Tuning a nanobody against the methyltransferase UbiE

The target is ubiquinone/menaquinone biosynthesis C-methyltransferase UbiE from the PVC group of bacteria.

Target sequence: MTPLPHPDPRTPFFDSIADAWDGWHDLPALEAKLAELFERFGVQPDEHVVDVGCGTGNLTLALLARLGSRGRVTALDISPSMLARAALKTTDTRVSWHEASADRLPLPDATCDRILCFSAWPHFDRPDNVVVEFNRALRPGGFAHILHLIAKEKVNRIHGAAHPSVHADRLPPVGEVAALFSANGFRVIETEDNASRYLLSARKEPAT

Starting nanobody, numbered sequentially: EVQLVESGGGLVQAGGSLRLSCVASGITGGLNAAAWYRQPPGNERDWVATIILDNTWYADSVKGRFTVSRDNAKNTLYLQMNSLEPEDTATYYCWDMLRDIWGQGTLVTVSS

Backbone model:
Amino acid sequence: MTPLPHPDPRTPFFDSIADAWDGWHDLPALEAKLAELFERFGVQPDEHVVDVGCGTGNLTLALLARLGSRGRVTALDISPSMLARAALKTTDTRVSWHEASADRLPLPDATCDRILCFSAWPHFDRPDNVVVEFNRALRPGGFAHILHLIAKEKVNRIHGAAHPSVHADRLPPVGEVAALFSANGFRVIETEDNASRYLLSARKEPAT
Amino acid sequence: EVQLVESGGGLVQAGGSLRLSCVASGITGGLNAAAWYRQPPGNERDWVATIILDNTWYADSVKGRFTVSRDNAKNTLYLQMNSLEPEDTATYYCWDMLRDIWGQGTLVTVSS
């Protein structure tokens, strides 16, 4: 195999804002908002949840605060710098950290109960491959969620004001993502695409 | 109520300098993620410069001539504009990225 450069060209931007990113948020308020959404999603204490594009680990920490002793989080990001920062935030053994792409999850077929993609979706170059991989890794009847806690227009404006490497990373109308999930073995349960948030919830169709 | 008010615009000769200010009122925690945009006459609003904490980025058209900075003790965002060109003529807006609030704009006119 010919050697290729593999660093994501967006890594310098993410590295430059990593510590600032946590300071942007009122972290207790963020945890409270996520806890409310976990209840709305029906997250159970014993679930195996996957955090796709975990960044500095804020969603993972919120999950660990809710999950019981048998709950598990598989957290992944393409950035080793982000993972190093996330791993420093906790010694909880219920989480495992992985340098991995969203289109190749570090899980066997039909293993996890739920996949959450928080503030990461626009950065995937092949979202069709990502949805196929979500379907593979989820148990039948499992759930996937795409979540941003701000409007799509604000996400896209932030990316347009960021390092040039992310200028093309746009969050599409939620109906386009919903169509992609529906075409790939999911039933879309819920969508929001409004001034407050961007949300898709989908359930993997049970095998018959 | 949070408000952003730009000032410092005006008429300037090509090659000149201006410093724009954007004062935020009614905020707590400062202007930690903010940007400048500009809207040339008859055109769309274009990104100019961004500051997030200590990190800055600039549009190619202004790089090396413009400098964004902030003073959180004064809740103020600045844009230092040097070597101004007629193409820099626009209404300049500040944007609080976290709070998603825009100022009303300040007009900069660069004459040849």

The structures and binding effects described here may be plausible, but all are computed rather than measured.

Is the interaction with the target likely to be reinforced by L53K, in the nanobody's CDR2 loop?

Result: No, likely left as is. Leu53 rests against the target's Ala20. Lysine keeps that contact and adds a salt bridge to the target's Asp19, perhaps too exposed to water to be worth much. The starting design remains the baseline.

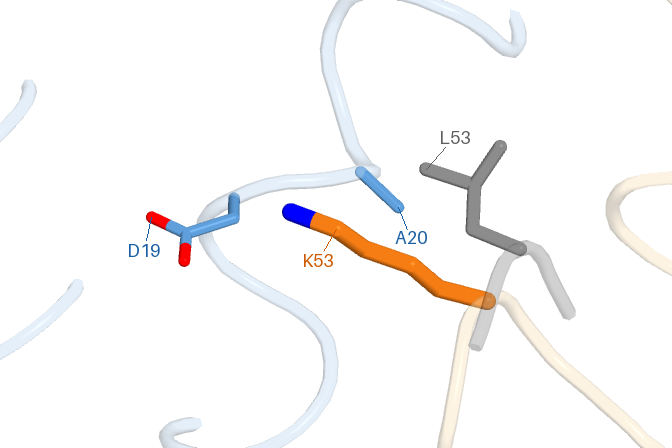
L53K beside target Asp19 and Ala20, with the old side chain gray, the new one orange and target residues blue. These views use one predicted model apiece and draw its polar contacts as dashes; the discussion ignores those that don't recur across predictions.

Is the variant with I52V and W57Y, both in CDR2, a weaker or stronger partner for the target?

Result: Weaker, the prediction suggests. In the baseline, Ile52 meets the target's Ile17 and Trp24, while Trp57 meets its Phe13 and His163. The variant has no reliable modelled placement. Both side chains shrink, which may leave this largely hydrophobic patch underfilled.

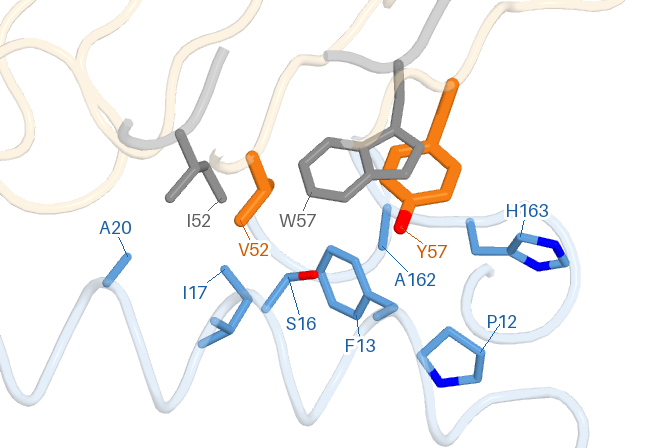
I52V and W57Y near target Phe13, Ile17 and His163.

Does T50G in CDR2, together with L98V in CDR3, give the target a stronger partner than the baseline?

Result: No, a predicted equivalent. Thr50 lies against the target's Ala161 and hydrogen-bonds to its backbone, whereas glycine only grazes it. Val98 keeps leucine's contact with the target's Trp24 and adds a backbone hydrogen bond to its Lys154. Losses and gains may cancel, and the baseline stands.

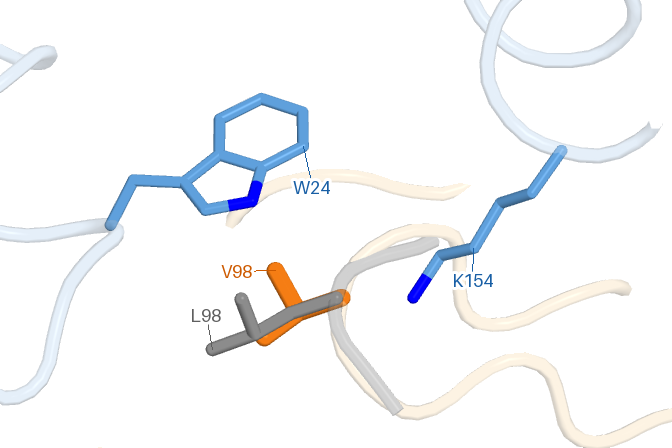
L98V with target Trp24 and Lys154.

Is the variant with W57Y and the CDR3 swap M97Y a stronger or weaker binder than the baseline?

Result: Much weaker, as predicted. Met97 originally touches the target's Ile158, and a rigid ring may fit there less easily than flexible methionine. With no dependable structure for the variant, and Trp57 changing too, the cause stays open.

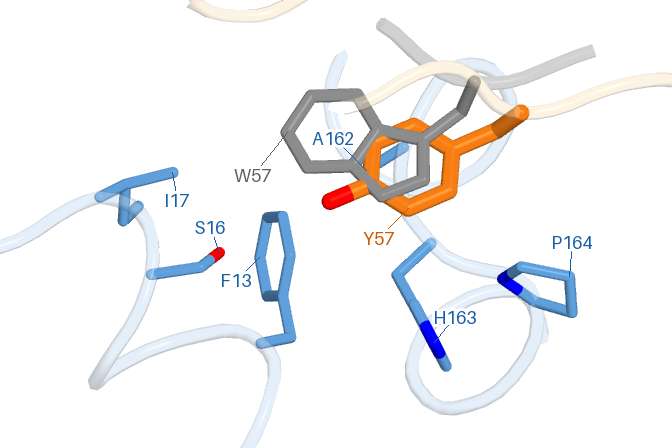
W57Y near target Phe13, Ala162 and His163.

Does W57R on its own raise binding?

Result: It doesn't; predicted binding falls sharply. Again, no trustworthy complex emerges. The ring that sits against the target's Phe13 and His163 gives way to a flexible, charged chain, probably a poor match for those aromatic neighbors.

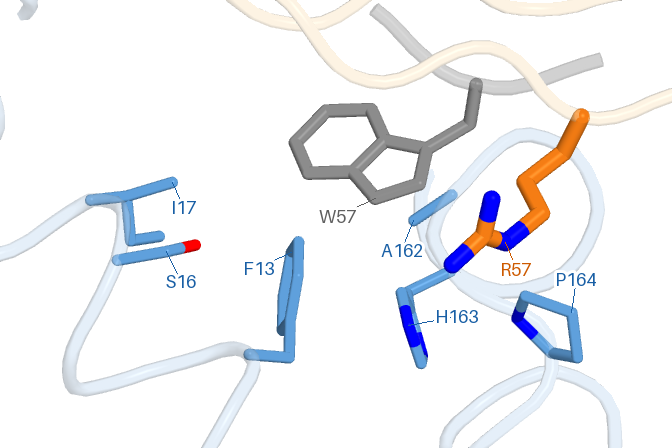
W57R near target Phe13, His163 and Pro164.

Weaker or stronger: the binder with N32I in CDR1 and D100E in CDR3?

Result: Weaker, by prediction. Glu100 preserves aspartate's salt bridge to the target's Arg157 and its contact with Lys154. Asn32 has no steady partner here, and isoleucine merely brushes the target's Ala20. The nanobody's adjacent Ala33 loses the target's Trp24, so a disturbed CDR1 may be responsible.

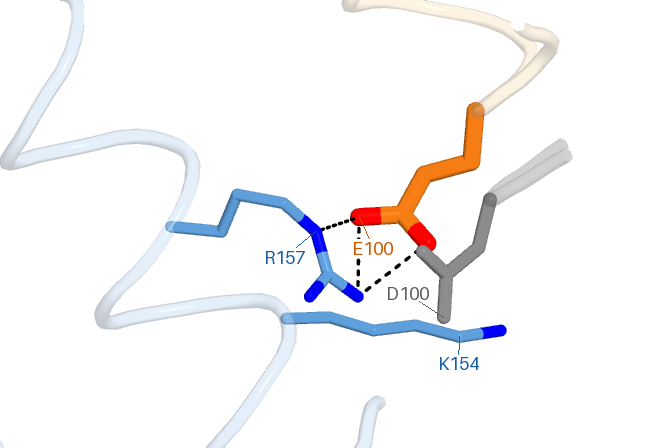
D100E with target Lys154 and Arg157.

Is the interaction likely to be reinforced by I52L and L98F?

Result: Yes, likely reinforced. Leu52 keeps the target's Ile17 and Trp24 and also reaches Phe13. Phe98 extends beyond the target's Trp24 to Trp21 and Ile158, and the nanobody's Leu53 gains the target's Ile17 and Trp24. Fuller burial of this greasy surface plausibly outweighs a lost hydrogen bond from the nanobody's Asn55. The pair becomes the baseline.

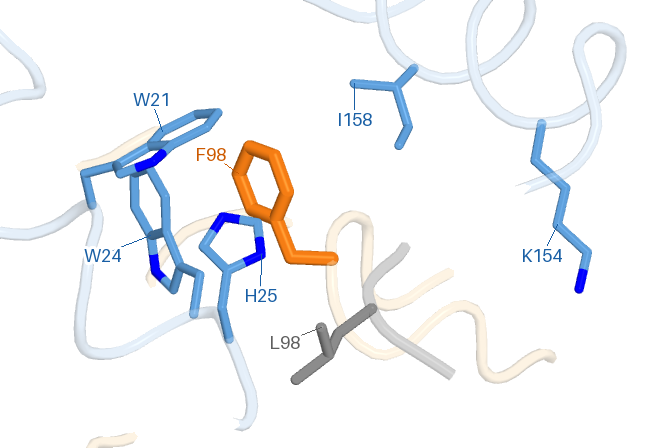
L98F among target Trp21, Trp24 and Ile158.

Is the A33Y variant, changed in CDR1, a weaker or stronger partner?

Result: Weaker, it appears from the prediction. Alanine touches just the target's Trp24, while tyrosine adds Ala20 and Gly23, with a hydrogen bond to the Ala20 backbone. However, the nanobody's Leu52 loses the target's Phe13, and Leu53 loses Ile17 and Trp24. The big ring seems to make its contacts at CDR2's expense.

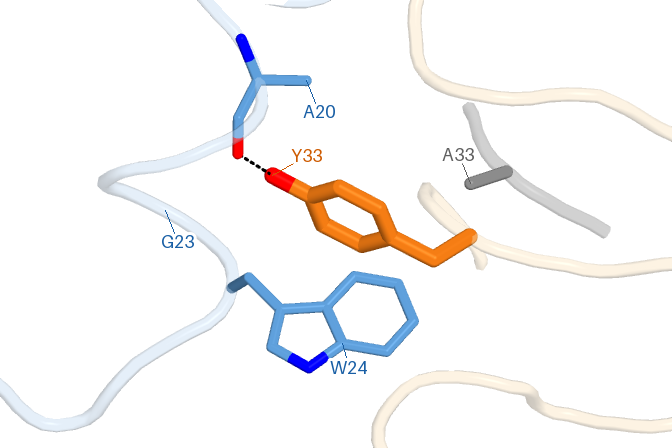
A33Y beside target Ala20, Gly23 and Trp24.

Do L52F and F98V give the target a stronger partner than the baseline?

Result: No, a weaker one is predicted. Despite its size, Phe52 misses the target's Phe13, which leucine reaches. Val98 holds the target's Trp24 but gives up Trp21 and Ile158. Either loss of nonpolar contact could explain the decline.

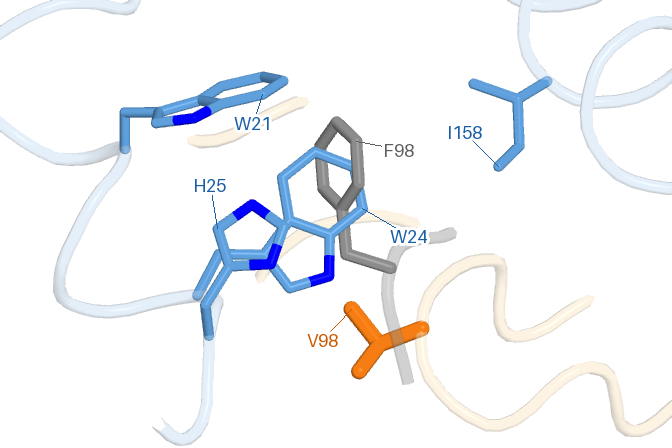
F98V near target Trp21, Trp24 and Ile158.

Is the variant with W57Y alone a stronger or weaker binder than the baseline?

Result: Stronger, as computed. In this baseline, Trp57 lies along the target's Ala162, His163 and Pro164, and tyrosine touches the same residues, so the contacts do not explain the gain. The earlier setbacks with W57Y may reflect its companion swaps or the different background. Tyr57 joins the baseline.

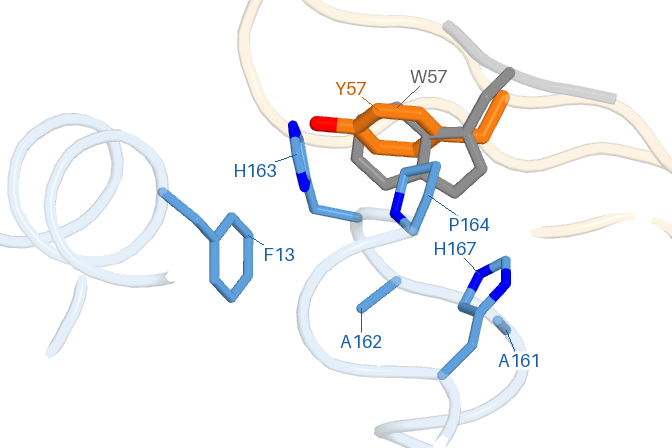
W57Y along target Ala162, His163 and Pro164.

Does L53Y raise binding?

Result: It doesn't; it lowers predicted binding. Tyrosine retains leucine's contacts with the target's Ala20 and Trp24 but loses Ile17. The nanobody's Asn32 also loses its hydrogen bond to that Trp24, and Ala33 slips off the same ring. Small gains elsewhere apparently fail to compensate.

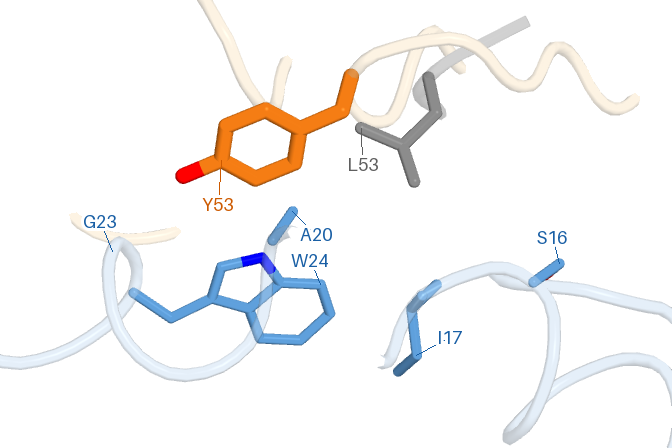
L53Y near target Ile17, Ala20 and Trp24.

Weaker or stronger: the binder with N32F and F98M?

Result: Far weaker, by prediction. Asn32 touches and hydrogen-bonds to the target's Trp24, whereas Phe32 finds no lasting partner. Met98 keeps that Trp24 but lacks phenylalanine's reach to the target's Trp21 and Ile158. Loosening the hold around Trp24 from both loops is a likely cause.

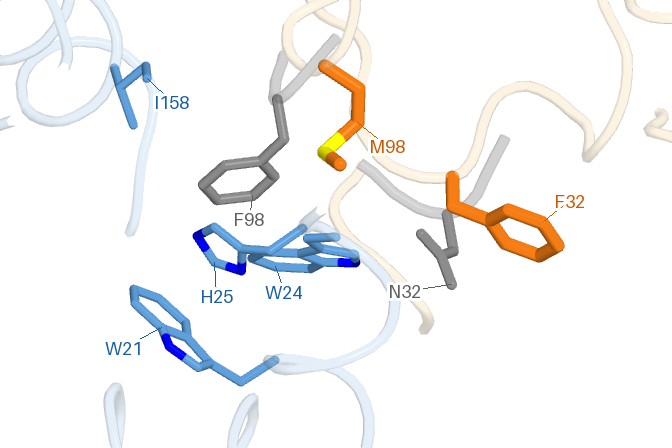
N32F and F98M near target Trp21, Trp24 and Ile158.

Is the interaction likely to be reinforced by Y57V and the CDR3 swap W95I?

Result: No, likely undermined. Tyr57 covers the target's Ala162 to Pro164, and Trp95 leans against its Arg157 and Ile158. Neither smaller replacement keeps a steady contact, and the nanobody shifts position. These short, branched side chains probably cannot span the gaps the rings fill.

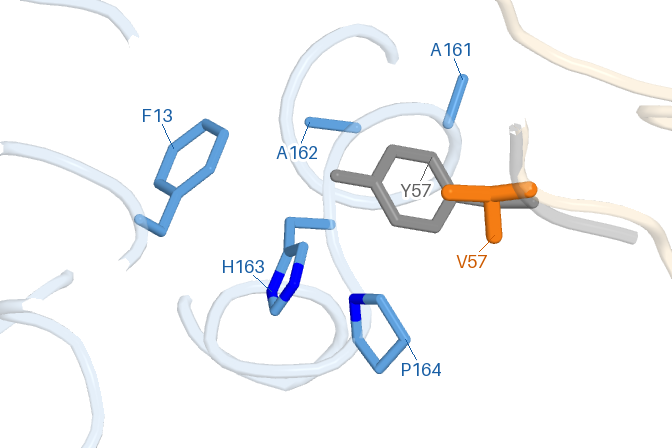
Y57V near target Ala162, His163 and Pro164.

Is the variant with L53Y and D54K, neighbors in CDR2, a weaker or stronger partner?

Result: Stronger, it appears from the prediction. Tyr53 trades the target's Ile17 for Asp19 while keeping Ala20 and Trp24. The nanobody's Asn55 hydrogen-bonds to the target's Ser16, Tyr57 reaches Phe13, and Phe98 adds His25. Since L53Y alone fares worse, D54K makes the difference in this pairing, although neither Asp54 nor Lys54 has a steady target contact. A more favorable charge near the target's Asp19 is one possible reason. Both swaps enter the baseline.

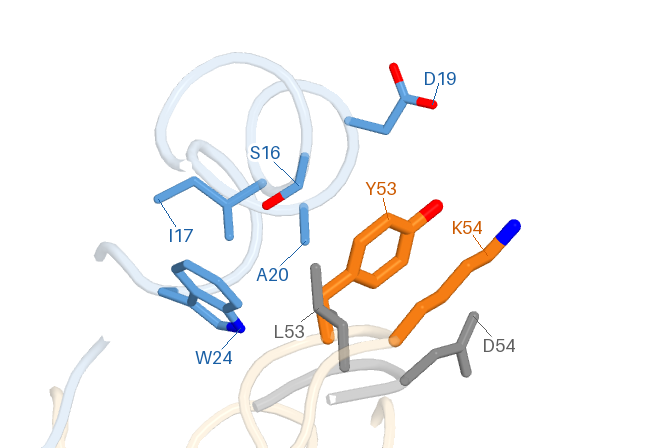
L53Y and D54K near target Ser16, Asp19, Ala20 and Trp24.

Do Y53L and F98P give the target a stronger partner than the baseline?

Result: No, a much weaker one is predicted. Leu53 returns from the target's Asp19 to Ile17. Pro98 retains only the target's Trp24, losing Trp21, His25, Ile158 and a backbone hydrogen bond to Lys154. Proline is small and constrains the backbone, making it the likelier culprit, though it is not tested alone.

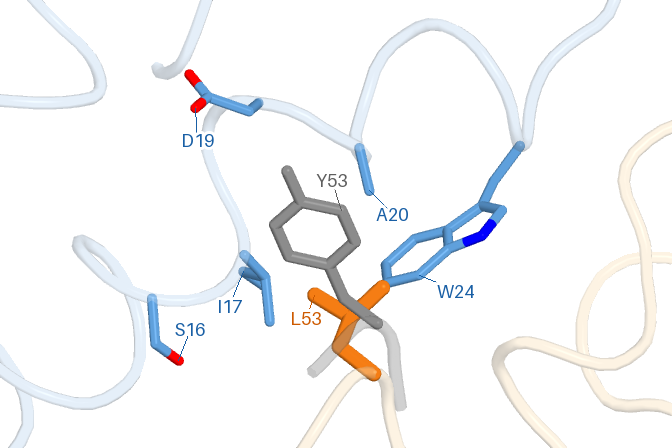
Y53L near target Ile17, Asp19, Ala20 and Trp24.

Is the variant with N32L and W95Q a stronger or weaker binder than the baseline?

Result: Weaker, as computed. Position 32 only skims the target's Trp24 before and after. Gln95 loses the target's Ile158 and hardly meets Arg157, probably because it lacks tryptophan's broad, flat face. The baseline is kept.

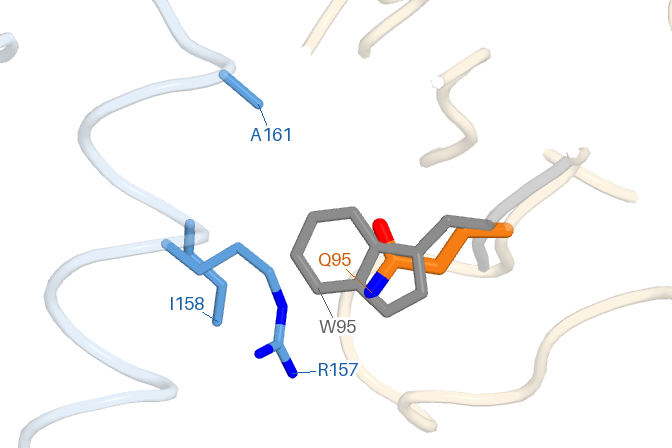
W95Q near target Arg157 and Ile158.

The best design overall carries I52L, L53Y, D54K, W57Y and L98F. It is predicted to bind far better than the start, with a confidently modelled interface.

Final sequence: EVQLVESGGGLVQAGGSLRLSCVASGITGGLNAAAWYRQPPGNERDWVATILYKNTYYADSVKGRFTVSRDNAKNTLYLQMNSLEPEDTATYYCWDMFRDIWGQGTLVTVSS

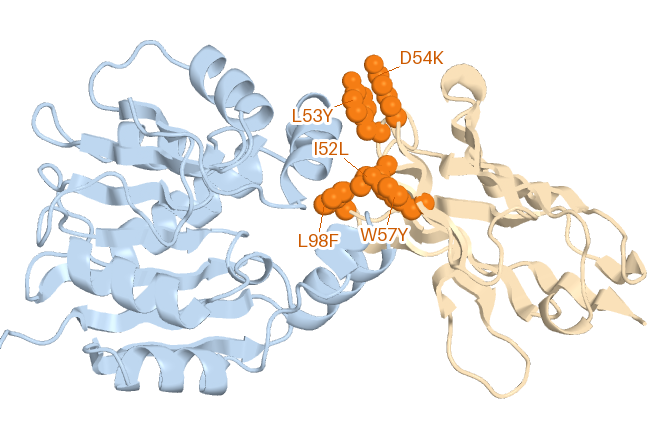
The final complex, with the target pale blue, the nanobody pale orange and side chains differing from the start as orange spheres.

The predictions favor close, largely nonpolar coverage of the target's helical stretch from Phe13 to Trp24 and of its region from Lys154 to His167. In the nanobody, they favor leucine at 52 against the first, phenylalanine at 98 bridging both, and an aromatic ring at 57, preferably tyrosine in this background, beside the target's His163. Tyr53 is favored when paired with Lys54. The nanobody's Trp95, Met97 and acidic Asp100 hold the area around the target's Arg157 and Ile158, while Trp47 and Thr50 meet its Ala161.

The predictions argue against a bulky ring at nanobody position 33 and arginine at 57. From combined swaps only, they also discourage hydrophobic replacements for Asn32, shrinking Trp95, and giving up the ring of Phe98. An added salt bridge or hydrogen bond is not enough by itself, and appears least useful when it costs existing hydrophobic contact.